Our target is a DinB family protein from Sphingobacteriaceae: MKSNPAKWSKKELLGHLIDSAANNHHRFVRARYEDVPTIFYDQNKWNELSHYNEMDPKQLIQFWVNYNKHLAFLMSFLSEDDLKRECKTANEQVYSLEFFCTDYVTHLEHHLHQLVDYD

We start from this 90-residue minibinder: MSLRVFRIVAKLPLVVAMLAALYKLLFPAGDDEEEEEEALKQFRKLYKKEKKEYRKAVAEYRKLIGDDGDDDEDEEEERLRRRYDDDDIN

This is the structural model for those sequences.
Amino acid sequence: MKSNPAKWSKKELLGHLIDSAANNHHRFVRARYEDVPTIFYDQNKWNELSHYNEMDPKQLIQFWVNYNKHLAFLMSFLSEDDLKRECKTANEQVYSLEFFCTDYVTHLEHHLHQLVDYD
Amino acid sequence: MSLRVFRIVAKLPLVVAMLAALYKLLFPAGDDEEEEEEALKQFRKLYKKEKKEYRKAVAEYRKLIGDDGDDDEDEEEERLRRRYDDDDIN
Repeated sequence: MKSNPAKWSKKELLGHLIDSAANNHHRFVRARYEDVPTIFYDQNKWNELSHYNEMDPKQLIQFWVNYNKHLAFLMSFLSEDDLKRECKTANEQVYSLEFFCTDYVTHLEHHLHQLVDYD
Repeated sequence: MSLRVFRIVAKLPLVVAMLAALYKLLFPAGDDEEEEEEALKQFRKLYKKEKKEYRKAVAEYRKLIGDDGDDDEDEEEERLRRRYDDDDIN
């Protein structure tokens, strides 16, 4: 049974965004040299075993901010050929790196809207 | 770099700035409603500023790459938007 992300604490929700960053970090690097690597993770296990509720909130936010700066840096080096490279997900679905870049931000914004009402 | 990827790369600074401003909203020092309303006002003001800069960067990039045709990218992005209750792509 999958946990509903709406049941996570604020720290756990931010931690989920860190875990999403880590998973996509693998995609942005490994797809460039592996042939259609299978890259996915168990988001509920990662959230449970990461103990985000016990972290200092300033440290949590600063880490998330810096990790996104790093991912943006990595994305800026993806060539047109790199963007066509693919990864396989948990449900045997295959998507391009271009898709994963788009999905990463869409997923992030989805959860930010859960935290704050903004346009 | 495709326009779609550029939009993503250009949007990340907006998101980073928003998260840095979120700290006061997520972990307030007290339960003062006036303080929370002011923090929300400041957050929305910052979002508006950063969104404007994002839109400017995208428009400039479109001109740089010569993309002056019908642009369905914003509609496509909205169509790709999903509910993530139990269907996240991991």

The site is mostly helical. The binder's first helix lies along a hydrophobic stretch that includes the target's Ile61, Trp64, Leu108 and Leu112, with the acidic Glu98 and Glu109 alongside. Its second helix meets the target's tail around Val116, and its closing loop reaches target Arg27, Phe99 and Asp103.

All structures and binding changes here are computational predictions rather than observations. Each step applies one or two swaps to the binder, always starting from the best design so far.

## Step 1: Positions 24 and 80

We begin with Lys24→Leu in the first helix and Leu80→Asp in the third. The modelled interface improves, and we keep both. Lys24 had no steady partner, whereas leucine rests against target Ile61, plausibly extending the hydrophobic contact. Position 80 goes from grazing target Thr102 to grazing Glu109. The binder also shifts, so we cannot credit either swap alone.

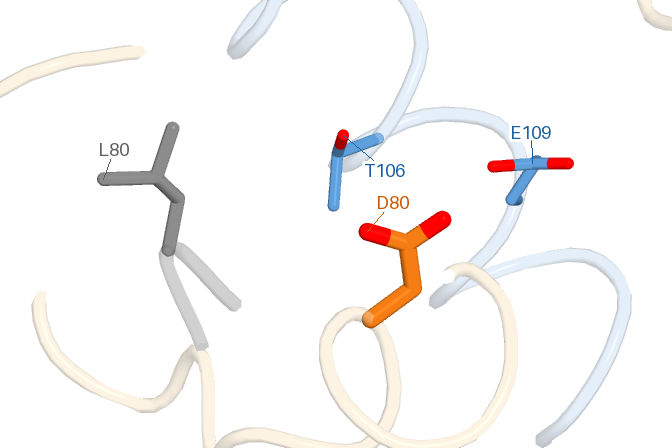
Leu80→Asp near target Thr106 and Glu109, with the old binder laid onto the new pose, the old side chain gray, the new one orange and target residues blue. Dashes in these pictures mark polar contacts in a single prediction; a bond that most other predictions lack is treated as absent in the text.

## Step 2: Position 87

Asp87→Asn, in the closing loop, ranks worse and is dropped. Aspartate sat against target Gln43, which asparagine only brushes. Far away, binder Val16 loses target Trp64 and Val65, a change the local chemistry does not readily explain.

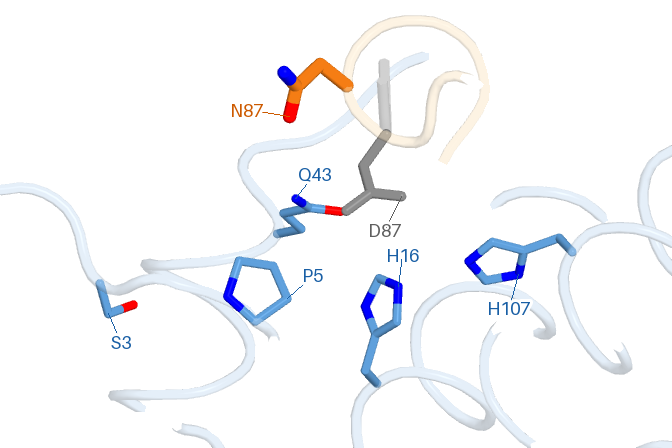
Asp87→Asn with target residues including His16, Gln43 and His107.

## Step 3: Positions 11 and 89

Lys11→Leu with Ile89→Asn gives a far poorer predicted binder, which we discard. The model cannot place it reliably, so we know only what was given up. Lys11 formed a salt bridge with target Glu109, and Ile89 nestled among target Tyr95, Phe99 and Phe100. Losing either the charge pair or the hydrophobic contact could be responsible.

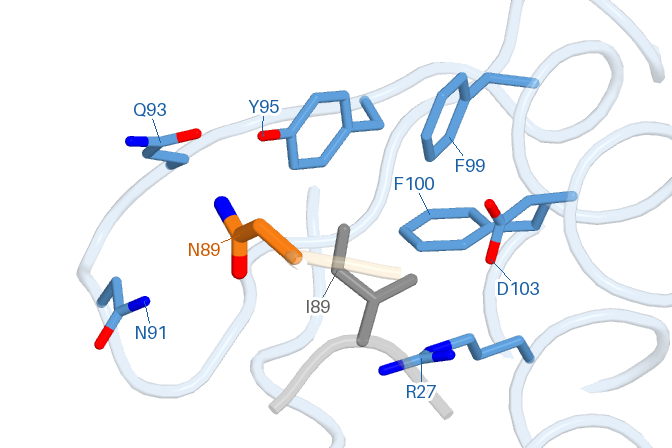
Ile89→Asn laid onto the earlier pose, near target Arg27, Tyr95, Phe99 and Phe100.

## Step 4: Position 23

Tyr23→Phe, in the first helix, is expected to help and is carried forward. Tyrosine touched the target's Lys10, Leu14, Ile61 and Leu115. Phenylalanine trades Lys10 for Leu13 and Leu17, leaving it with entirely hydrophobic partners. A hydroxyl is costly to bury without a hydrogen bond, so the bare ring probably suits this pocket better.

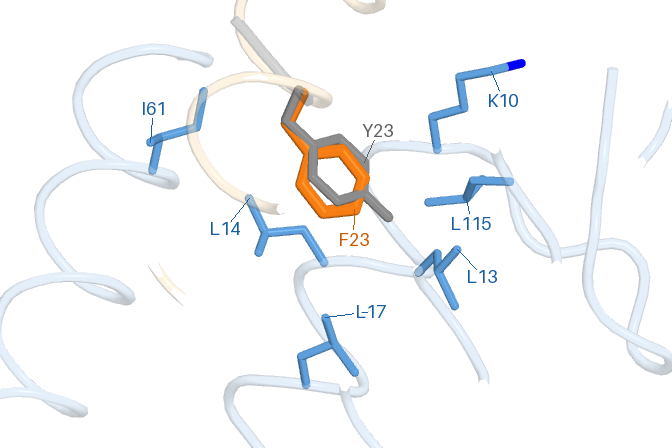
Tyr23→Phe among target Leu13, Leu14, Leu17, Ile61 and Leu115.

## Step 5: Position 16

With Val16→Thr, the ranking hardly moves, and valine stays. Threonine has much the same shape, keeps the contacts with target Trp64, Val65 and Asn68, and adds a hydrogen bond to Asn68. That bond may merely repay the cost of taking a hydroxyl out of water.

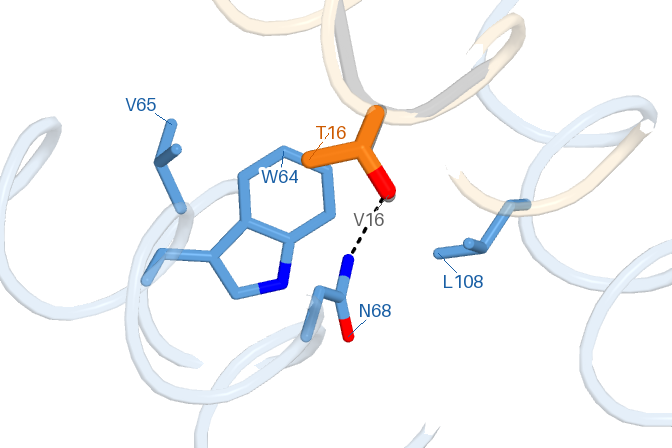
Val16→Thr beside target Trp64, Val65 and Asn68.

## Step 6: Positions 19 and 44

Next come Leu19→Met and Arg44→Phe. The modelled interface deteriorates, so neither is kept. In the first helix, methionine retains target Leu108 and Leu112 but exchanges Trp64 for Leu17 and His111. In the second, arginine hydrogen-bonded to the backbone of target Val116. Phenylalanine's side chain cannot do that and finds no lasting contact. Either change may carry the cost.

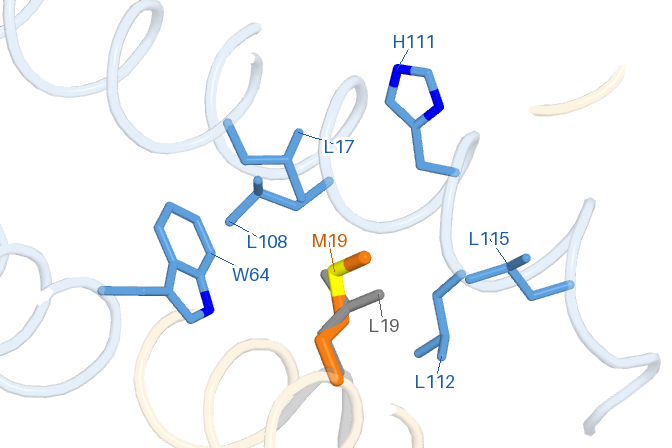
Leu19→Met among target Leu17, Trp64, Leu108, His111 and Leu112.

## Step 7: Positions 18 and 40

Met18→Leu and Leu40→Lys make a better predicted binder, and both go forward. Met18 only skimmed target Leu112, while leucine settles against it. Position 40 likewise firms up its contact with target Val116, presumably through lysine's hydrocarbon stem. Binder Arg44 also gains a hydrogen bond to the backbone of target Asp117. Both helices seem better seated, though we cannot divide the credit.

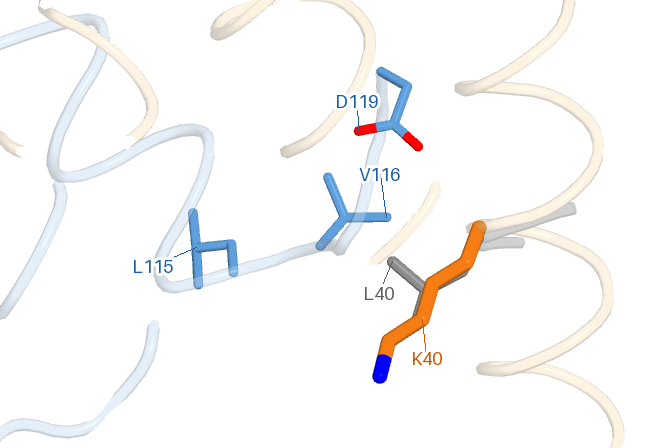
Leu40→Lys near target Leu115, Val116 and Asp119.

## Step 8: Positions 16 and 36

Val16→Arg together with Glu36→Leu is expected to hurt badly, and we set it aside. Arginine holds none of valine's contacts with target Trp64, Val65 and Asn68, perhaps because it is too long for that spot. Leucine, in the second helix, forfeits Glu36's salt bridge to target Lys10. The binder moves as well, and its Leu12 loses target Tyr104 and Val105.

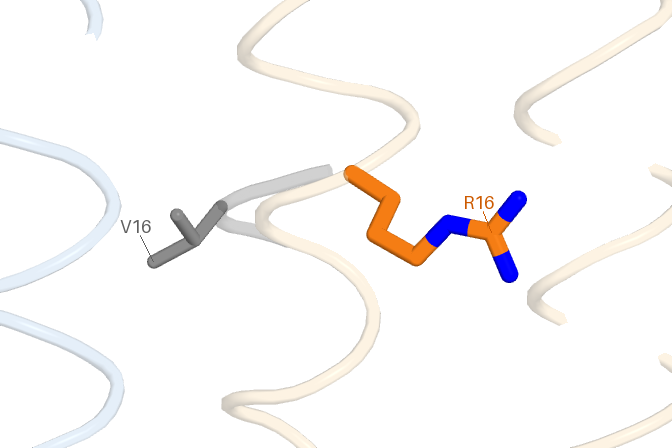
Val16→Arg, with the old binder laid onto the new pose and no target residue close enough to draw.

## Step 9: Positions 15 and 20

After Val15→Gln and Ala20→Arg, both in the first helix, the design ranks far worse and is abandoned. Valine lay against target Leu108 and Glu109, while glutamine brings a polar group to Leu108 and Leu112. Alanine was scarcely in contact, but arginine meets target Val65 and puts positive charge near Lys69. Either could explain why the binder shifts and its Phe23 loses target Leu14 and Leu115.

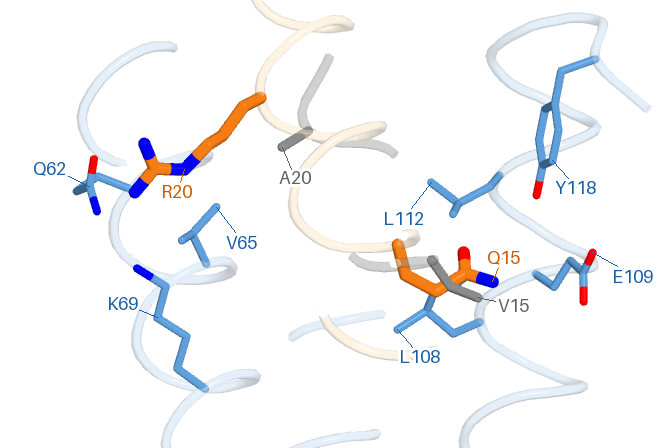
Val15→Gln and Ala20→Arg near target Val65, Lys69, Leu108 and Leu112.

## Step 10: Positions 18 and 27

Now take Leu18→Tyr and Phe27→Asp. The modelled interface deteriorates sharply, and the earlier residues stay. Leu18 touched target Leu112, and Phe27 covered target Lys10, Lys11, Leu14, Pro57 and Ile61. Neither replacement holds a partner. Even with lysines nearby, a small acid appears a poor substitute for a broad ring, although the tyrosine may share the blame.

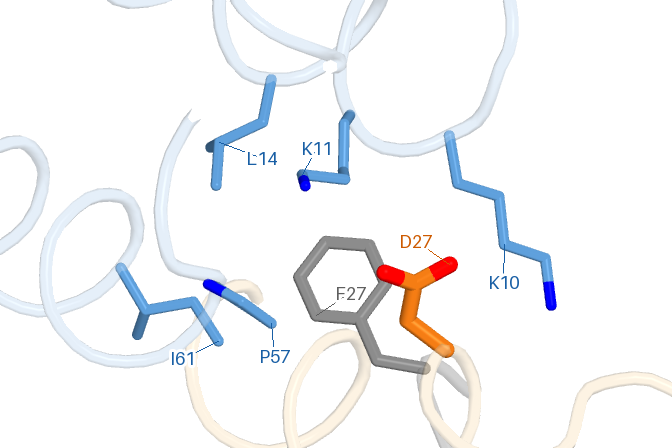
Phe27→Asp near target Lys10, Lys11, Leu14, Pro57 and Ile61.

## Step 11: Positions 44 and 89

Arg44→Lys with Ile89→Tyr is a poorer predicted binder and goes no further. Lysine keeps the charge and the contact with target Val116, but misses arginine's hydrogen bond to the Asp117 backbone. Tyrosine preserves the backbone bond to target Arg27 and stays against Tyr95 and Phe99, yet exchanges Phe100 for Asp103. Shape may matter at both positions, but the pair cannot tell us which matters more.

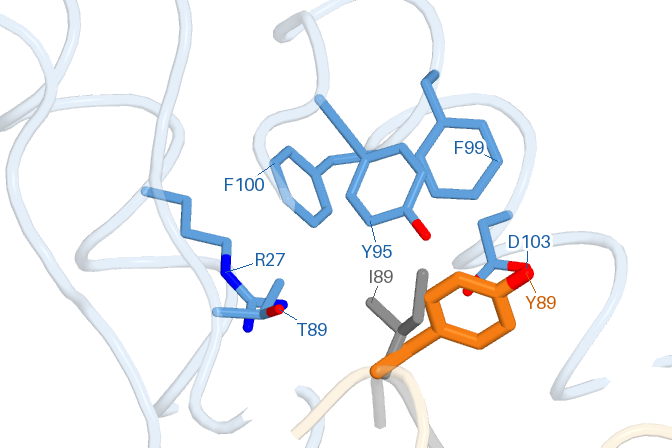
Ile89→Tyr among target Arg27, Tyr95, Phe99, Phe100 and Asp103.

## Step 12: Positions 4 and 30

Arg4→Gln plus Gly30→Ala is expected to hurt, so we leave both behind. At the start of the first helix, a salt bridge to target Glu98 becomes a hydrogen bond from a neutral side chain, probably a weaker attraction. Position 30 loses only a glancing contact with target Lys10, but replacing glycine could also strain its loop.

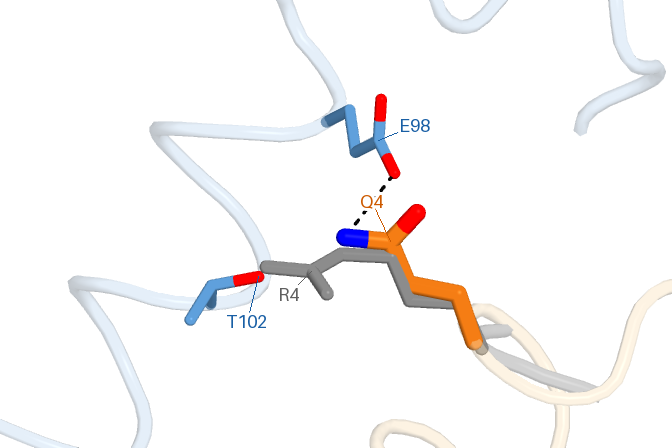
Arg4→Gln beside target Glu98 and Thr102.

## Step 13: Position 86

Asp86→Asn, in the closing loop, ranks about level and is not adopted. Aspartate had no stable partner. Asparagine hydrogen-bonds to target Asp103, as binder Tyr84 now does too. Water may compete for such bonds, leaving little net gain.

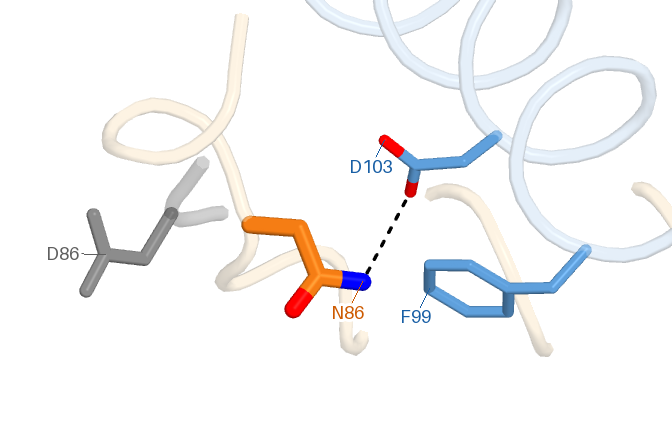
Asp86→Asn near target Phe99 and Asp103, with the old binder laid onto the new pose.

## Step 14: Position 16

Val16→Ser leaves predicted binding essentially unchanged, so we retain valine. Serine still touches target Trp64 and Asn68 but loses Val65, while other contacts along the helix come and go. Taken with threonine, this suggests that small side chains fit here, whether polar or not.

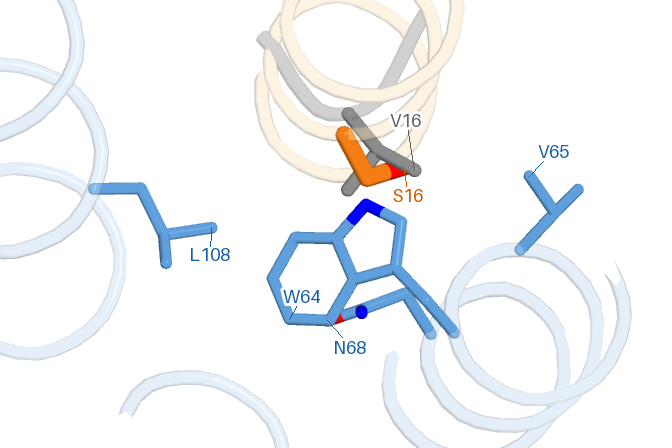
Val16→Ser beside target Trp64, Val65 and Asn68.

## Step 15: Positions 23 and 43

The combination of Phe23→Ile and Phe43→Trp ranks far worse and is rejected. No dependable binding arrangement emerges. Phe23 had filled the space among target Leu14, Leu17, Ile61 and Leu115, and Phe43 had leaned on target Leu112 and Val116. Isoleucine may underfill the first site, or tryptophan may crowd the second.

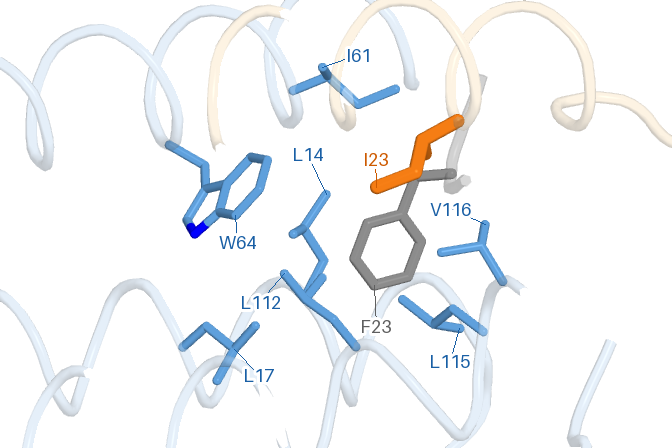
Phe23→Ile near target Leu14, Leu17, Ile61 and Leu115.

## Step 16: Positions 13 and 87

With Pro13→Ala and Asp87→Asn, the modelled interface improves, and we keep the pair. Neither proline nor alanine has steady contact with the target, but alanine generally suits a helix better. Asp87 had no steady partner by this point, while asparagine hydrogen-bonds to target Gln43. That same swap ranked worse alone in step 2, so the gain may come from alanine, from the intervening changes, or from the combination.

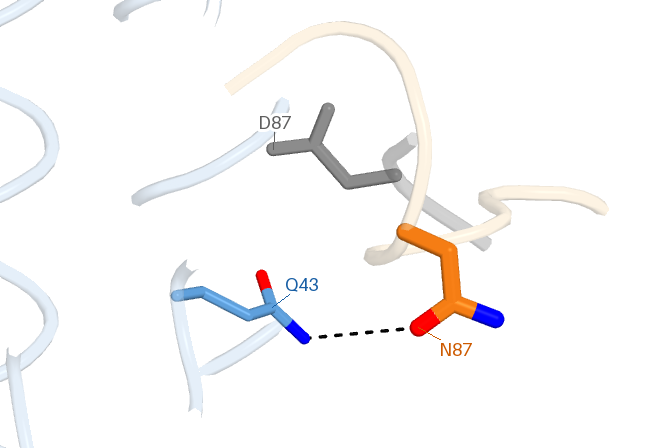
Asp87→Asn beside target Gln43, with the old binder laid onto the new pose.

## What the target wants

Step 16 gives the best design overall, a far better predicted binder than the start, with a confidently modelled interface: MSLRVFRIVAKLALVVALLAALFLLLFPAGDDEEEEEEAKKQFRKLYKKEKKEYRKAVAEYRKLIGDDGDDDEDEEEERDRRRYDDNDIN

It carries Pro13→Ala, Met18→Leu, Tyr23→Phe, Lys24→Leu, Leu40→Lys, Leu80→Asp and Asp87→Asn.

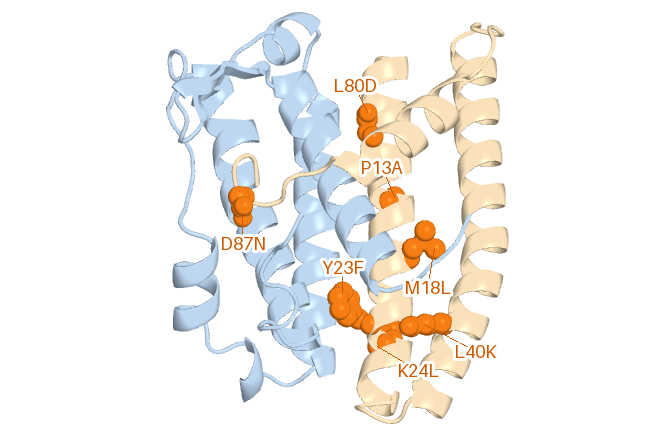
The final complex, with the target pale blue, the binder pale orange and side chains that differ from the start as orange spheres.

The predictions favor a first helix with a continuous hydrophobic face. Binder Leu12, Val15, Leu18 and Leu19 cover the target from Met75 and Trp64 across to Leu108 and Leu112. Phe23, Leu24 and Phe27 gather around target Ile61, and the preference for phenylalanine over tyrosine at 23 is the one gain traced to a single swap. Position 16 accepts valine, threonine or serine.

Around that face, the favored designs keep binder Arg4 and Lys11 opposite target Glu98 and Glu109. They place Lys40, Phe43 and Arg44 against the target's tail, with the arginine bonding to its backbone, and tuck Ile89 among target Tyr95, Phe99 and Phe100.

The predictions argue against breaking those salt bridges, putting long polar or charged side chains at binder positions 15, 16 and 20, or replacing the phenylalanines at 23, 27 and 43. These warnings come from paired swaps, so each is tentative on its own. Extra hydrogen bonds at 16 or 86 bring no predicted gain by themselves.